# Minibinder replacements against Bacillaceae DinB

The target is the damage-inducible protein DinB from Bacillaceae.

Target sequence: MSKIEEIHEGWLRHRLVLQELLETIDNNHINFKPWEGAYSMGSLAVHIATSTDMFVKSVKNGVFTPPAANQFETMEDVRDIVQRLTEVTKEELGSLSHSQLLEKIEINRFYVPGSLWISNAADHEIHHKGQLFTYARMVGVEKVPFFIKQPSKKQ

Starting binder sequence: MELSYEERFDQFFDAAAGLANELAEAKENGADEDVIRSIKKALIKVMVAFKSDMEPYFSSDDELSDLYYFLSMMAERILR

Computed backbone of the complex, before any changes:
Amino acid sequence: MSKIEEIHEGWLRHRLVLQELLETIDNNHINFKPWEGAYSMGSLAVHIATSTDMFVKSVKNGVFTPPAANQFETMEDVRDIVQRLTEVTKEELGSLSHSQLLEKIEINRFYVPGSLWISNAADHEIHHKGQLFTYARMVGVEKVPFFIKQPSKKQ
Amino acid sequence: MELSYEERFDQFFDAAAGLANELAEAKENGADEDVIRSIKKALIKVMVAFKSDMEPYFSSDDELSDLYYFLSMMAERILR
Repeated sequence: MSKIEEIHEGWLRHRLVLQELLETIDNNHINFKPWEGAYSMGSLAVHIATSTDMFVKSVKNGVFTPPAANQFETMEDVRDIVQRLTEVTKEELGSLSHSQLLEKIEINRFYVPGSLWISNAADHEIHHKGQLFTYARMVGVEKVPFFIKQPSKKQ
Repeated sequence: MELSYEERFDQFFDAAAGLANELAEAKENGADEDVIRSIKKALIKVMVAFKSDMEPYFSSDDELSDLYYFLSMMAERILR
């Protein structure tokens, strides 16, 4: 299995759990913040999906591609945004070529190969998903999914 | 004139990003081991100072801490 195929599988195993976690969160918690400067529940979930989308699109395009605005009012809107971006990222991440992964791209003053951007995107998503699990516990969710899906058995 | 914490963050961020870019380029171009080691040491010193000076502000500002997390993870990958 190639390095990018391993990253793609690992990313999807975490993203599927994010989608399951969002199913546990009632709409009345969409504006929850654990402190004044924190992301809200809804904005954190959307941030995860849009940040990954930005990194993958930037590598695909060979140039920084700013995140698109994603407006939402309800947790159902949040779940729909995450679901749509999951399908987009699944397709775009799976279509990345070897040359795109080797090409250097400048994002946030770092000028490094696309492969490092993809690895960083995966780590960033896992980090924030961990935060979102904590948010869910803080608002009273009793049953949360396990943090990652079982790996593929087709090796 | 005193710099705001945002201005100090930006100065640290620029210094760290510059050294990280230099390290990544040196590694890709097959630079001498002594050169790579020297750049690594400089980056580590900046990252230590960055955390020490700015850590009190990370817990109160999610956008700032997200940028610091981004920088820290990228620096770690490049340091390997």

All structures and binding effects described here are predicted by computation, and none is a laboratory measurement.

## Step 1: A24Y

A24, in the binder's first helix, only grazes target V112. With tyrosine in its place, the modelled interaction gets much stronger, and this variant becomes the working design.

Y24 packs against target K104, P113 and L116. The ring probably covers a largely nonpolar patch that alanine is too short to reach.

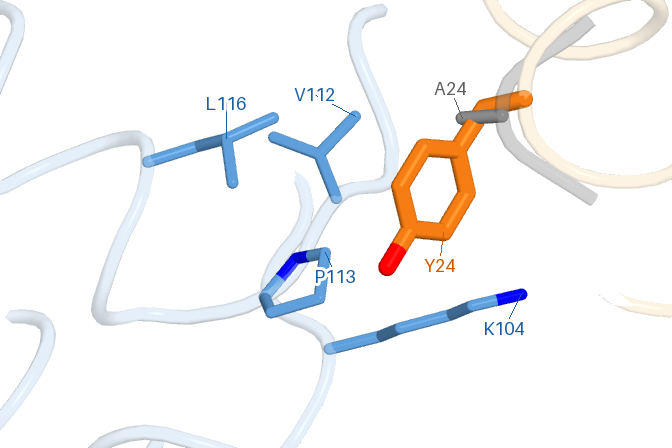
A24Y near target K104, V112, P113 and L116, with the old side chain gray, the new one orange and target residues blue. The close-ups each come from a single predicted structure, whose polar contacts are dashed; the text goes by what most predictions agree on, which may be fewer bonds.

## Step 2: M74I

M74, in the binder's third helix, lies against target F110, V112, L116, W117 and N120. Isoleucine here ranks lower, so methionine stays.

I74 keeps F110, W117 and N120 but misses V112 and L116, and binder Y24 also loses target L116. A side chain that branches next to the backbone may fit this surface less well than flexible methionine.

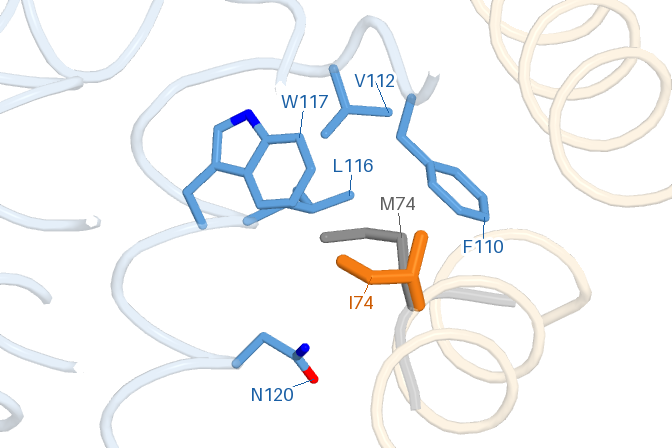
M74I with target F110, V112, L116, W117 and N120.

## Step 3: S59T and R77A

S59, in the binder's second helix, hydrogen-bonds through its backbone to target W35. Binder R77, in the third helix, packs against target S119, hydrogen-bonds to its backbone and forms a salt bridge with target D123. The double replacement comes out far behind in the prediction and is dropped.

The variant has no reliable bound arrangement from which to read contacts. Losing the salt bridge is a plausible cause, but threonine's extra branch could also disturb the helix, and the effects cannot be separated.

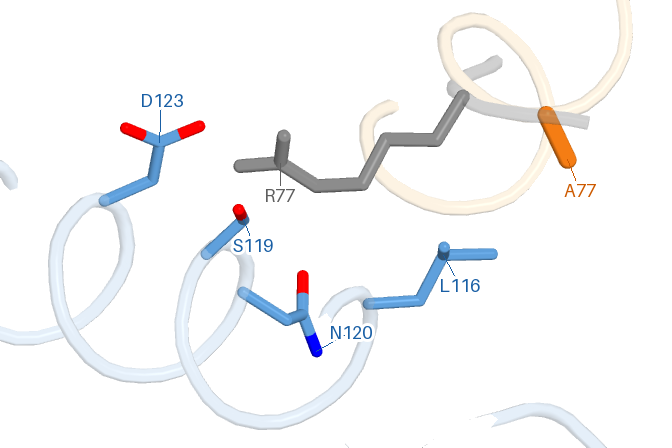
R77A, overlaid on the earlier design's pose, with target L116, S119, N120 and D123.

## Step 4: R77K

Lysine replaces the binder arginine that contacts target S119 and D123. The ranking is essentially unchanged, and the working design keeps R77.

K77 preserves the salt bridge and the packing against S119. It gives up the hydrogen bond to the S119 backbone but packs against target N120 and hydrogen-bonds to it. Either long, positive side chain appears to suit this site.

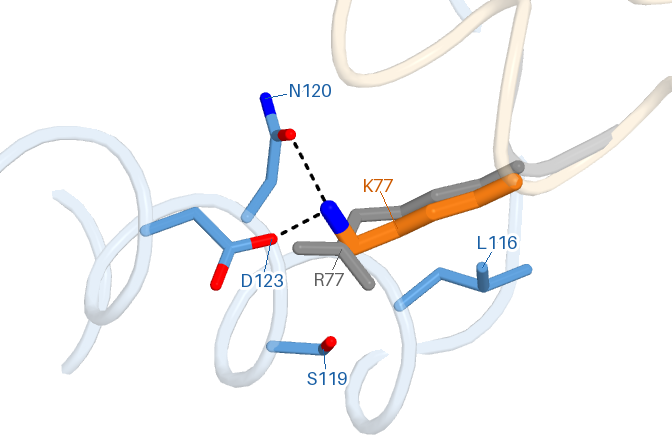
R77K beside target L116, S119, N120 and D123.

## Step 5: L71A and R77K

Binder L71, in the third helix, rests on target F110, while binder R77 contacts target S119 and D123. Together, these replacements are expected to enhance affinity, and both enter the working design.

A71 still touches F110, and K77 keeps the S119 packing and the D123 salt bridge. Since R77K alone makes little difference, the gain probably comes from L71A or from the pairing. The contacts do not show why.

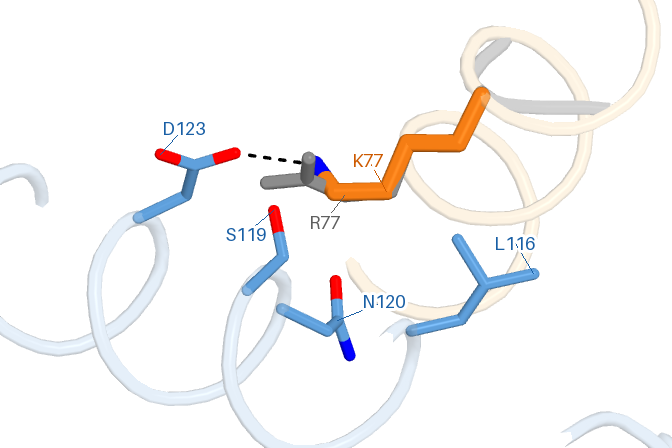
R77K, made here alongside L71A, with target L116, S119, N120 and D123.

## Step 6: D61P

D61 sits in the loop before the binder's third helix and only brushes target G37. The proline variant is far inferior by the score and is set aside.

No dependable complex is predicted. Proline restricts the backbone and lacks an amide hydrogen, so it may distort the turn that presents neighbouring binder D62 to target G37, A38 and Y39.

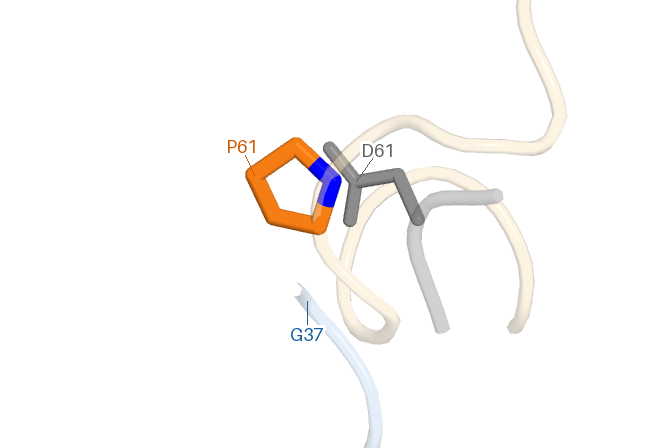
D61P next to target G37.

## Step 7: F70L and M73N

Both positions lie in the binder's third helix. F70 packs against target F55, I107, N108, F110 and W117, whereas M73 makes only glancing contact with target N120 and D123. The pair comes out ahead in the prediction and joins the working design.

L70 packs against target F55 and H124, and its backbone hydrogen-bonds to N120. N73 hydrogen-bonds to N120 and D123, and binder K77 gains a hydrogen bond to target S119. An amide plausibly suits these polar neighbours better than methionine, and leucine may let the helix settle differently. Neither replacement is tested alone, so they share the credit.

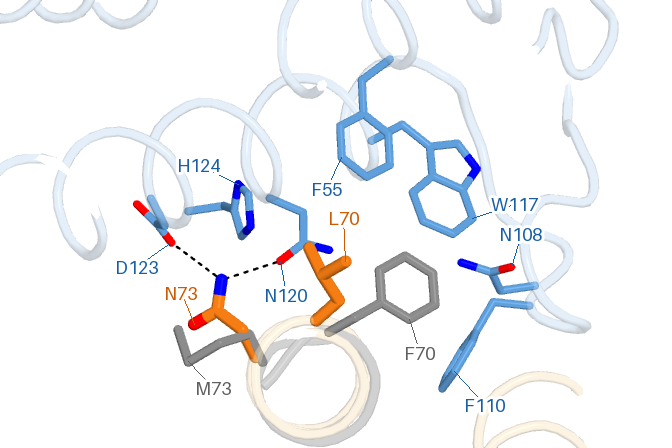
F70L and M73N among target F55, N108, F110, W117, N120, D123 and H124.

## Step 8: S60V

S60, in the binder's second helix, lightly touches target W35 and G37. Valine leaves the modelled interaction about as strong as before and is not adopted.

V60 just reaches target E36 and G37. At this edge of the interface, a nonpolar side chain seems to find little to bury itself against.

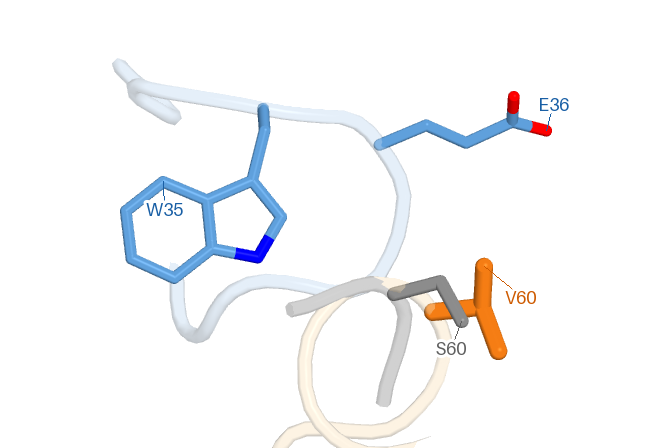
S60V near target W35 and E36.

## Step 9: M1S and S65A

Neither M1, at the binder's N terminus, nor S65, in its third helix, has a lasting contact with the target. The variant ranks lower, and both original residues remain.

The new residues make no steady contacts either. Elsewhere, binder E25 gains a salt bridge with target K104 and binder D62 packs against target W35. Binder S59 loses its hydrogen bond to W35, and binder Y69 stops packing against target D123. These scattered shifts do not clearly explain the decline.

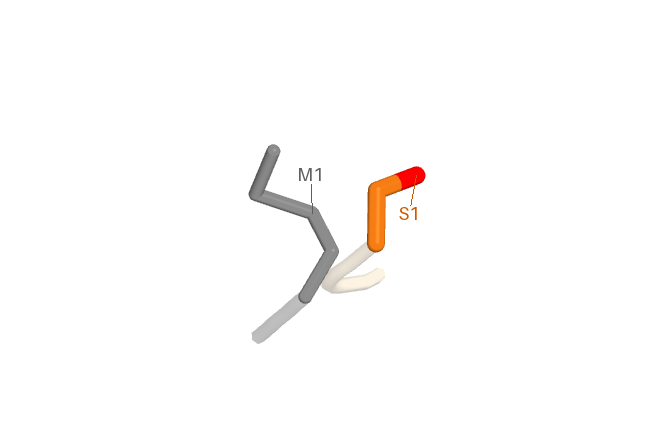
M1S, with no target residue close enough to be drawn.

## Step 10: Q11R and Y69F

Q11, in the binder's first helix, has no steady partner on the target. Binder Y69, in the third helix, packs against target D123, H124 and H127 and hydrogen-bonds to the D123 backbone. The combination is expected to reduce affinity and is not kept.

R11 finds no partner either. F69 retains the packing but lacks the hydroxyl for the hydrogen bond, and binder S59 loses its bond to target W35. This step alone cannot show which replacement is responsible.

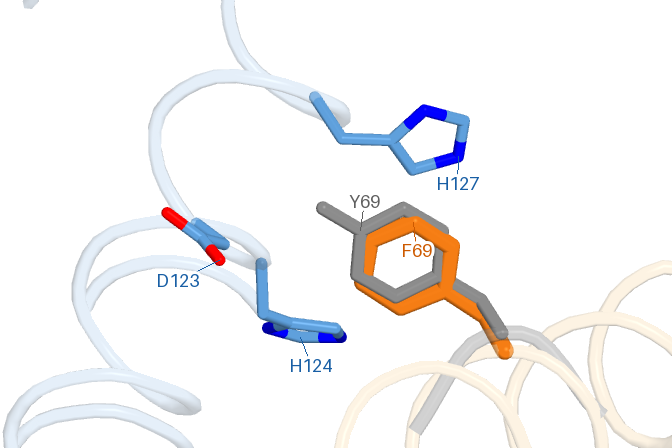
Y69F, made here alongside Q11R, with target D123, H124 and H127.

## Step 11: Y69F

This time only binder Y69, with its contacts to target D123, H124 and H127, is replaced. The variant comes out about level in the prediction, and tyrosine stays.

F69 packs against the same residues without the hydrogen bond, while binder F13 loses its packing against target R109. The ring apparently matters more than the hydroxyl. The previous step's decline therefore points to Q11R or the combination, for reasons the contacts leave unclear.

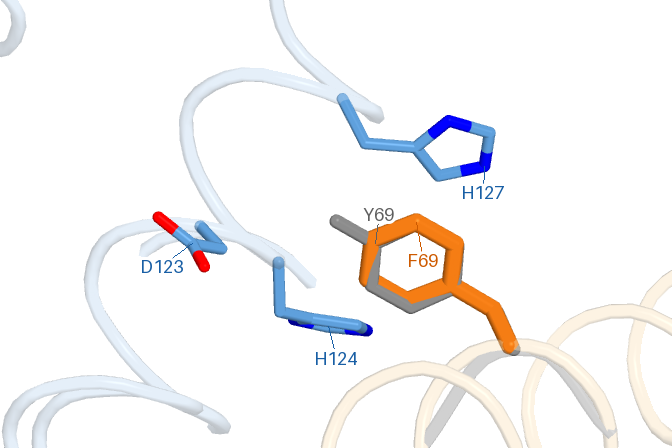
Y69F alone, with target D123, H124 and H127.

## Step 12: S60N

Asparagine replaces binder S60, which skims target W35 and G37. The two designs rank about equally, so the working design is unchanged.

N60 makes the same faint contacts, although binder S59 loses its hydrogen bond to W35. With serine, valine and asparagine all faring alike, this side chain probably contributes little.

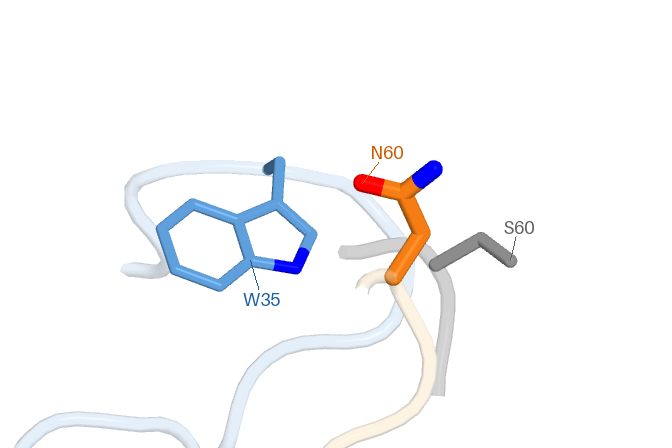
S60N beside target W35.

## Step 13: A71I

Binder A71 touches target F110. Isoleucine is comparable by the score, and alanine is retained.

I71 also packs against F110, and binder I78 gains packing against target F110 and V112. However, binder F13 loses F110, and binder L70 loses its hydrogen bond to target N120. These changes may cancel. The result also suggests that the gain in step 5 is not simply a matter of smaller being better at position 71.

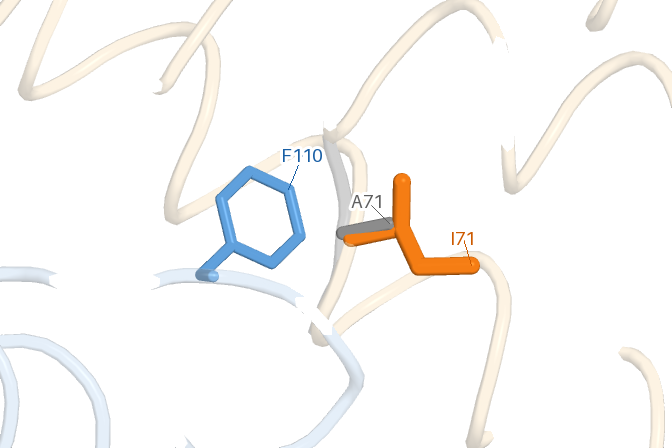
A71I against target F110.

## Step 14: F13D

F13, in the binder's first helix, packs against target N108, R109 and F110. With aspartate, the modelled interaction gets much weaker, and the replacement is discarded.

D13 forms a salt bridge with R109 but loses the ring's packing. Binder D62, D66 and A75 pick up packing against target W35, H47 and F110, respectively, without making up the loss. This site probably needs nonpolar bulk, and the new charge may also be unfavorable close to binder D10 and D14, which already pair with R109.

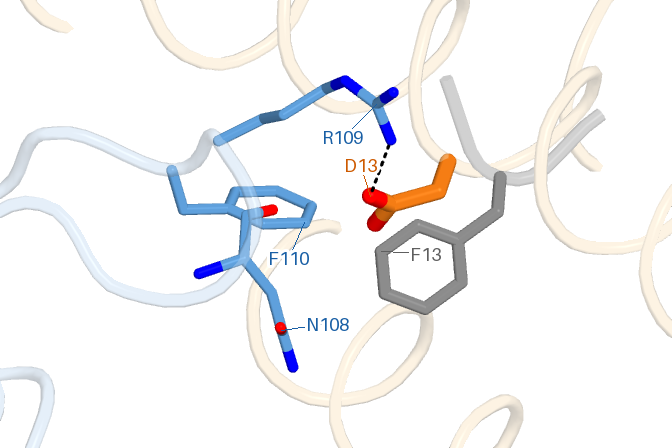
F13D with target N108, R109 and F110.

## Step 15: Y69H and L70F

Binder Y69 contacts target D123, H124 and H127. Binder L70 packs against target F55 and H124 and hydrogen-bonds through its backbone to target N120. The variant ranks far lower, so Y69 and L70 remain.

H69 barely reaches H127. F70 packs against target F55, N108, F110 and W117, but the H124 contact and the N120 bond are gone. Elsewhere, binder D62 gains packing against target G37, and binder D66 a hydrogen bond to target Y39. Reduced contact with the target helix bearing N120 to H127 may explain the drop, though neither replacement can be blamed individually.

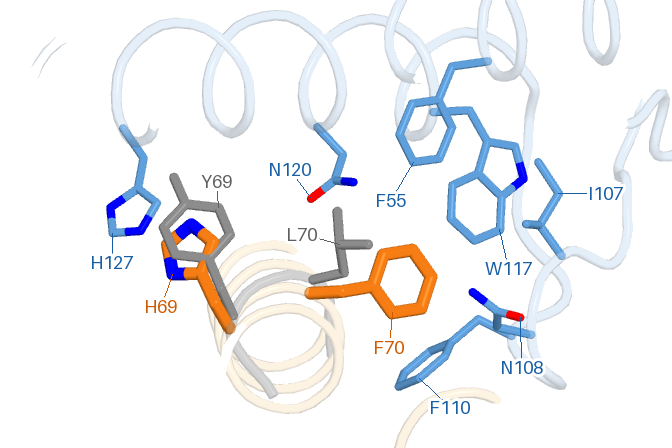
L70F and Y69H with target F55, I107, N108, F110, W117, N120 and H127.

## Step 16: M74L and I78L

Binder M74 packs against target F110, V112, L116, W117 and N120, and binder I78, a turn further along, grazes V112 and L116. The double replacement is expected to leave affinity about the same and is not carried forward.

L74 keeps F110, V112 and W117, and L78 remains marginal. Binder Y24 loses target L116, while binder E25 gains a salt bridge with target K104. Because L116 contacts also vanish in step 2, their loss alone is unlikely to explain that decline. Isoleucine's shape or its missed V112 contact may matter more, although I78L complicates the comparison.

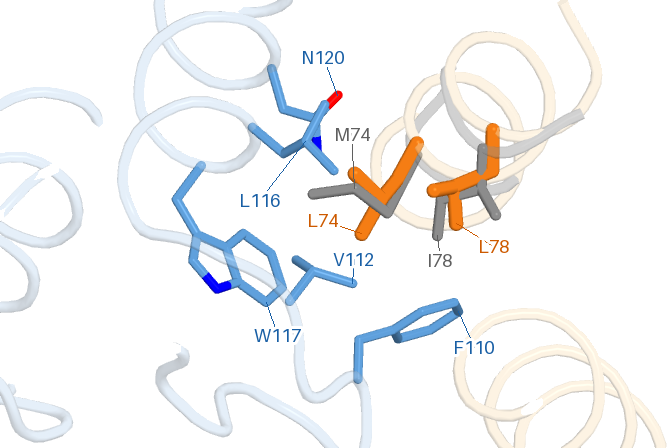
M74L and I78L with target F110, V112, L116, W117 and N120.

## The final design

The best design overall comes from step 7 and carries A24Y, F70L, L71A, M73N and R77K. It ranks far higher than the starting binder, and its interface is predicted with confidence.

Final binder sequence: MELSYEERFDQFFDAAAGLANELYEAKENGADEDVIRSIKKALIKVMVAFKSDMEPYFSSDDELSDLYYLASNMAEKILR

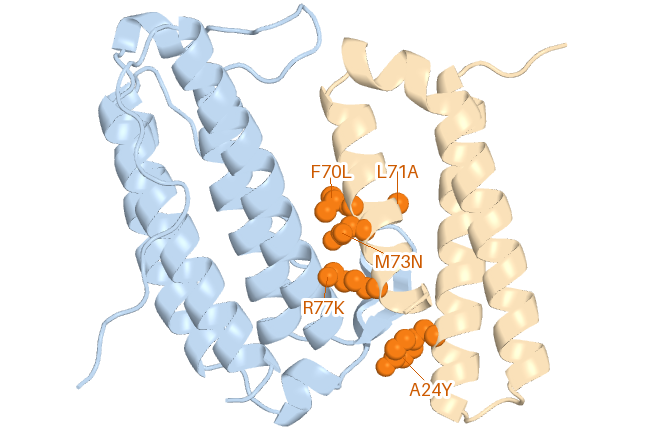
The final complex, with the target pale blue, the binder pale orange and side chains that differ from the start as orange spheres.

## What the predictions favor against DinB

Along the binder's first helix, the predictions favor aromatic side chains at position 13, against target N108 to F110, and position 24, against target K104, P113 and L116. Binder D10 and D14 pair with target R109, E28 pairs with target K104, and N21 hydrogen-bonds to the target backbone, but these are not varied.

In the third helix, they favor tyrosine or phenylalanine at binder position 69, and leucine at 70 together with asparagine at 73. Position 74 suits methionine, or leucine when paired with I78L, and position 77 suits lysine or arginine facing target D123. Position 71 accepts alanine or isoleucine, and position 60 is tolerant. Binder D62 on the target's G37 to Y39 loop and D66 among target H47, H124 and H128 are further untested anchors.

The predictions argue against aspartate at binder position 13, proline at 61 and isoleucine at 74. They also disfavor the pairs S59T with R77A and Y69H with L70F and, less severely, M1S with S65A and Q11R with Y69F.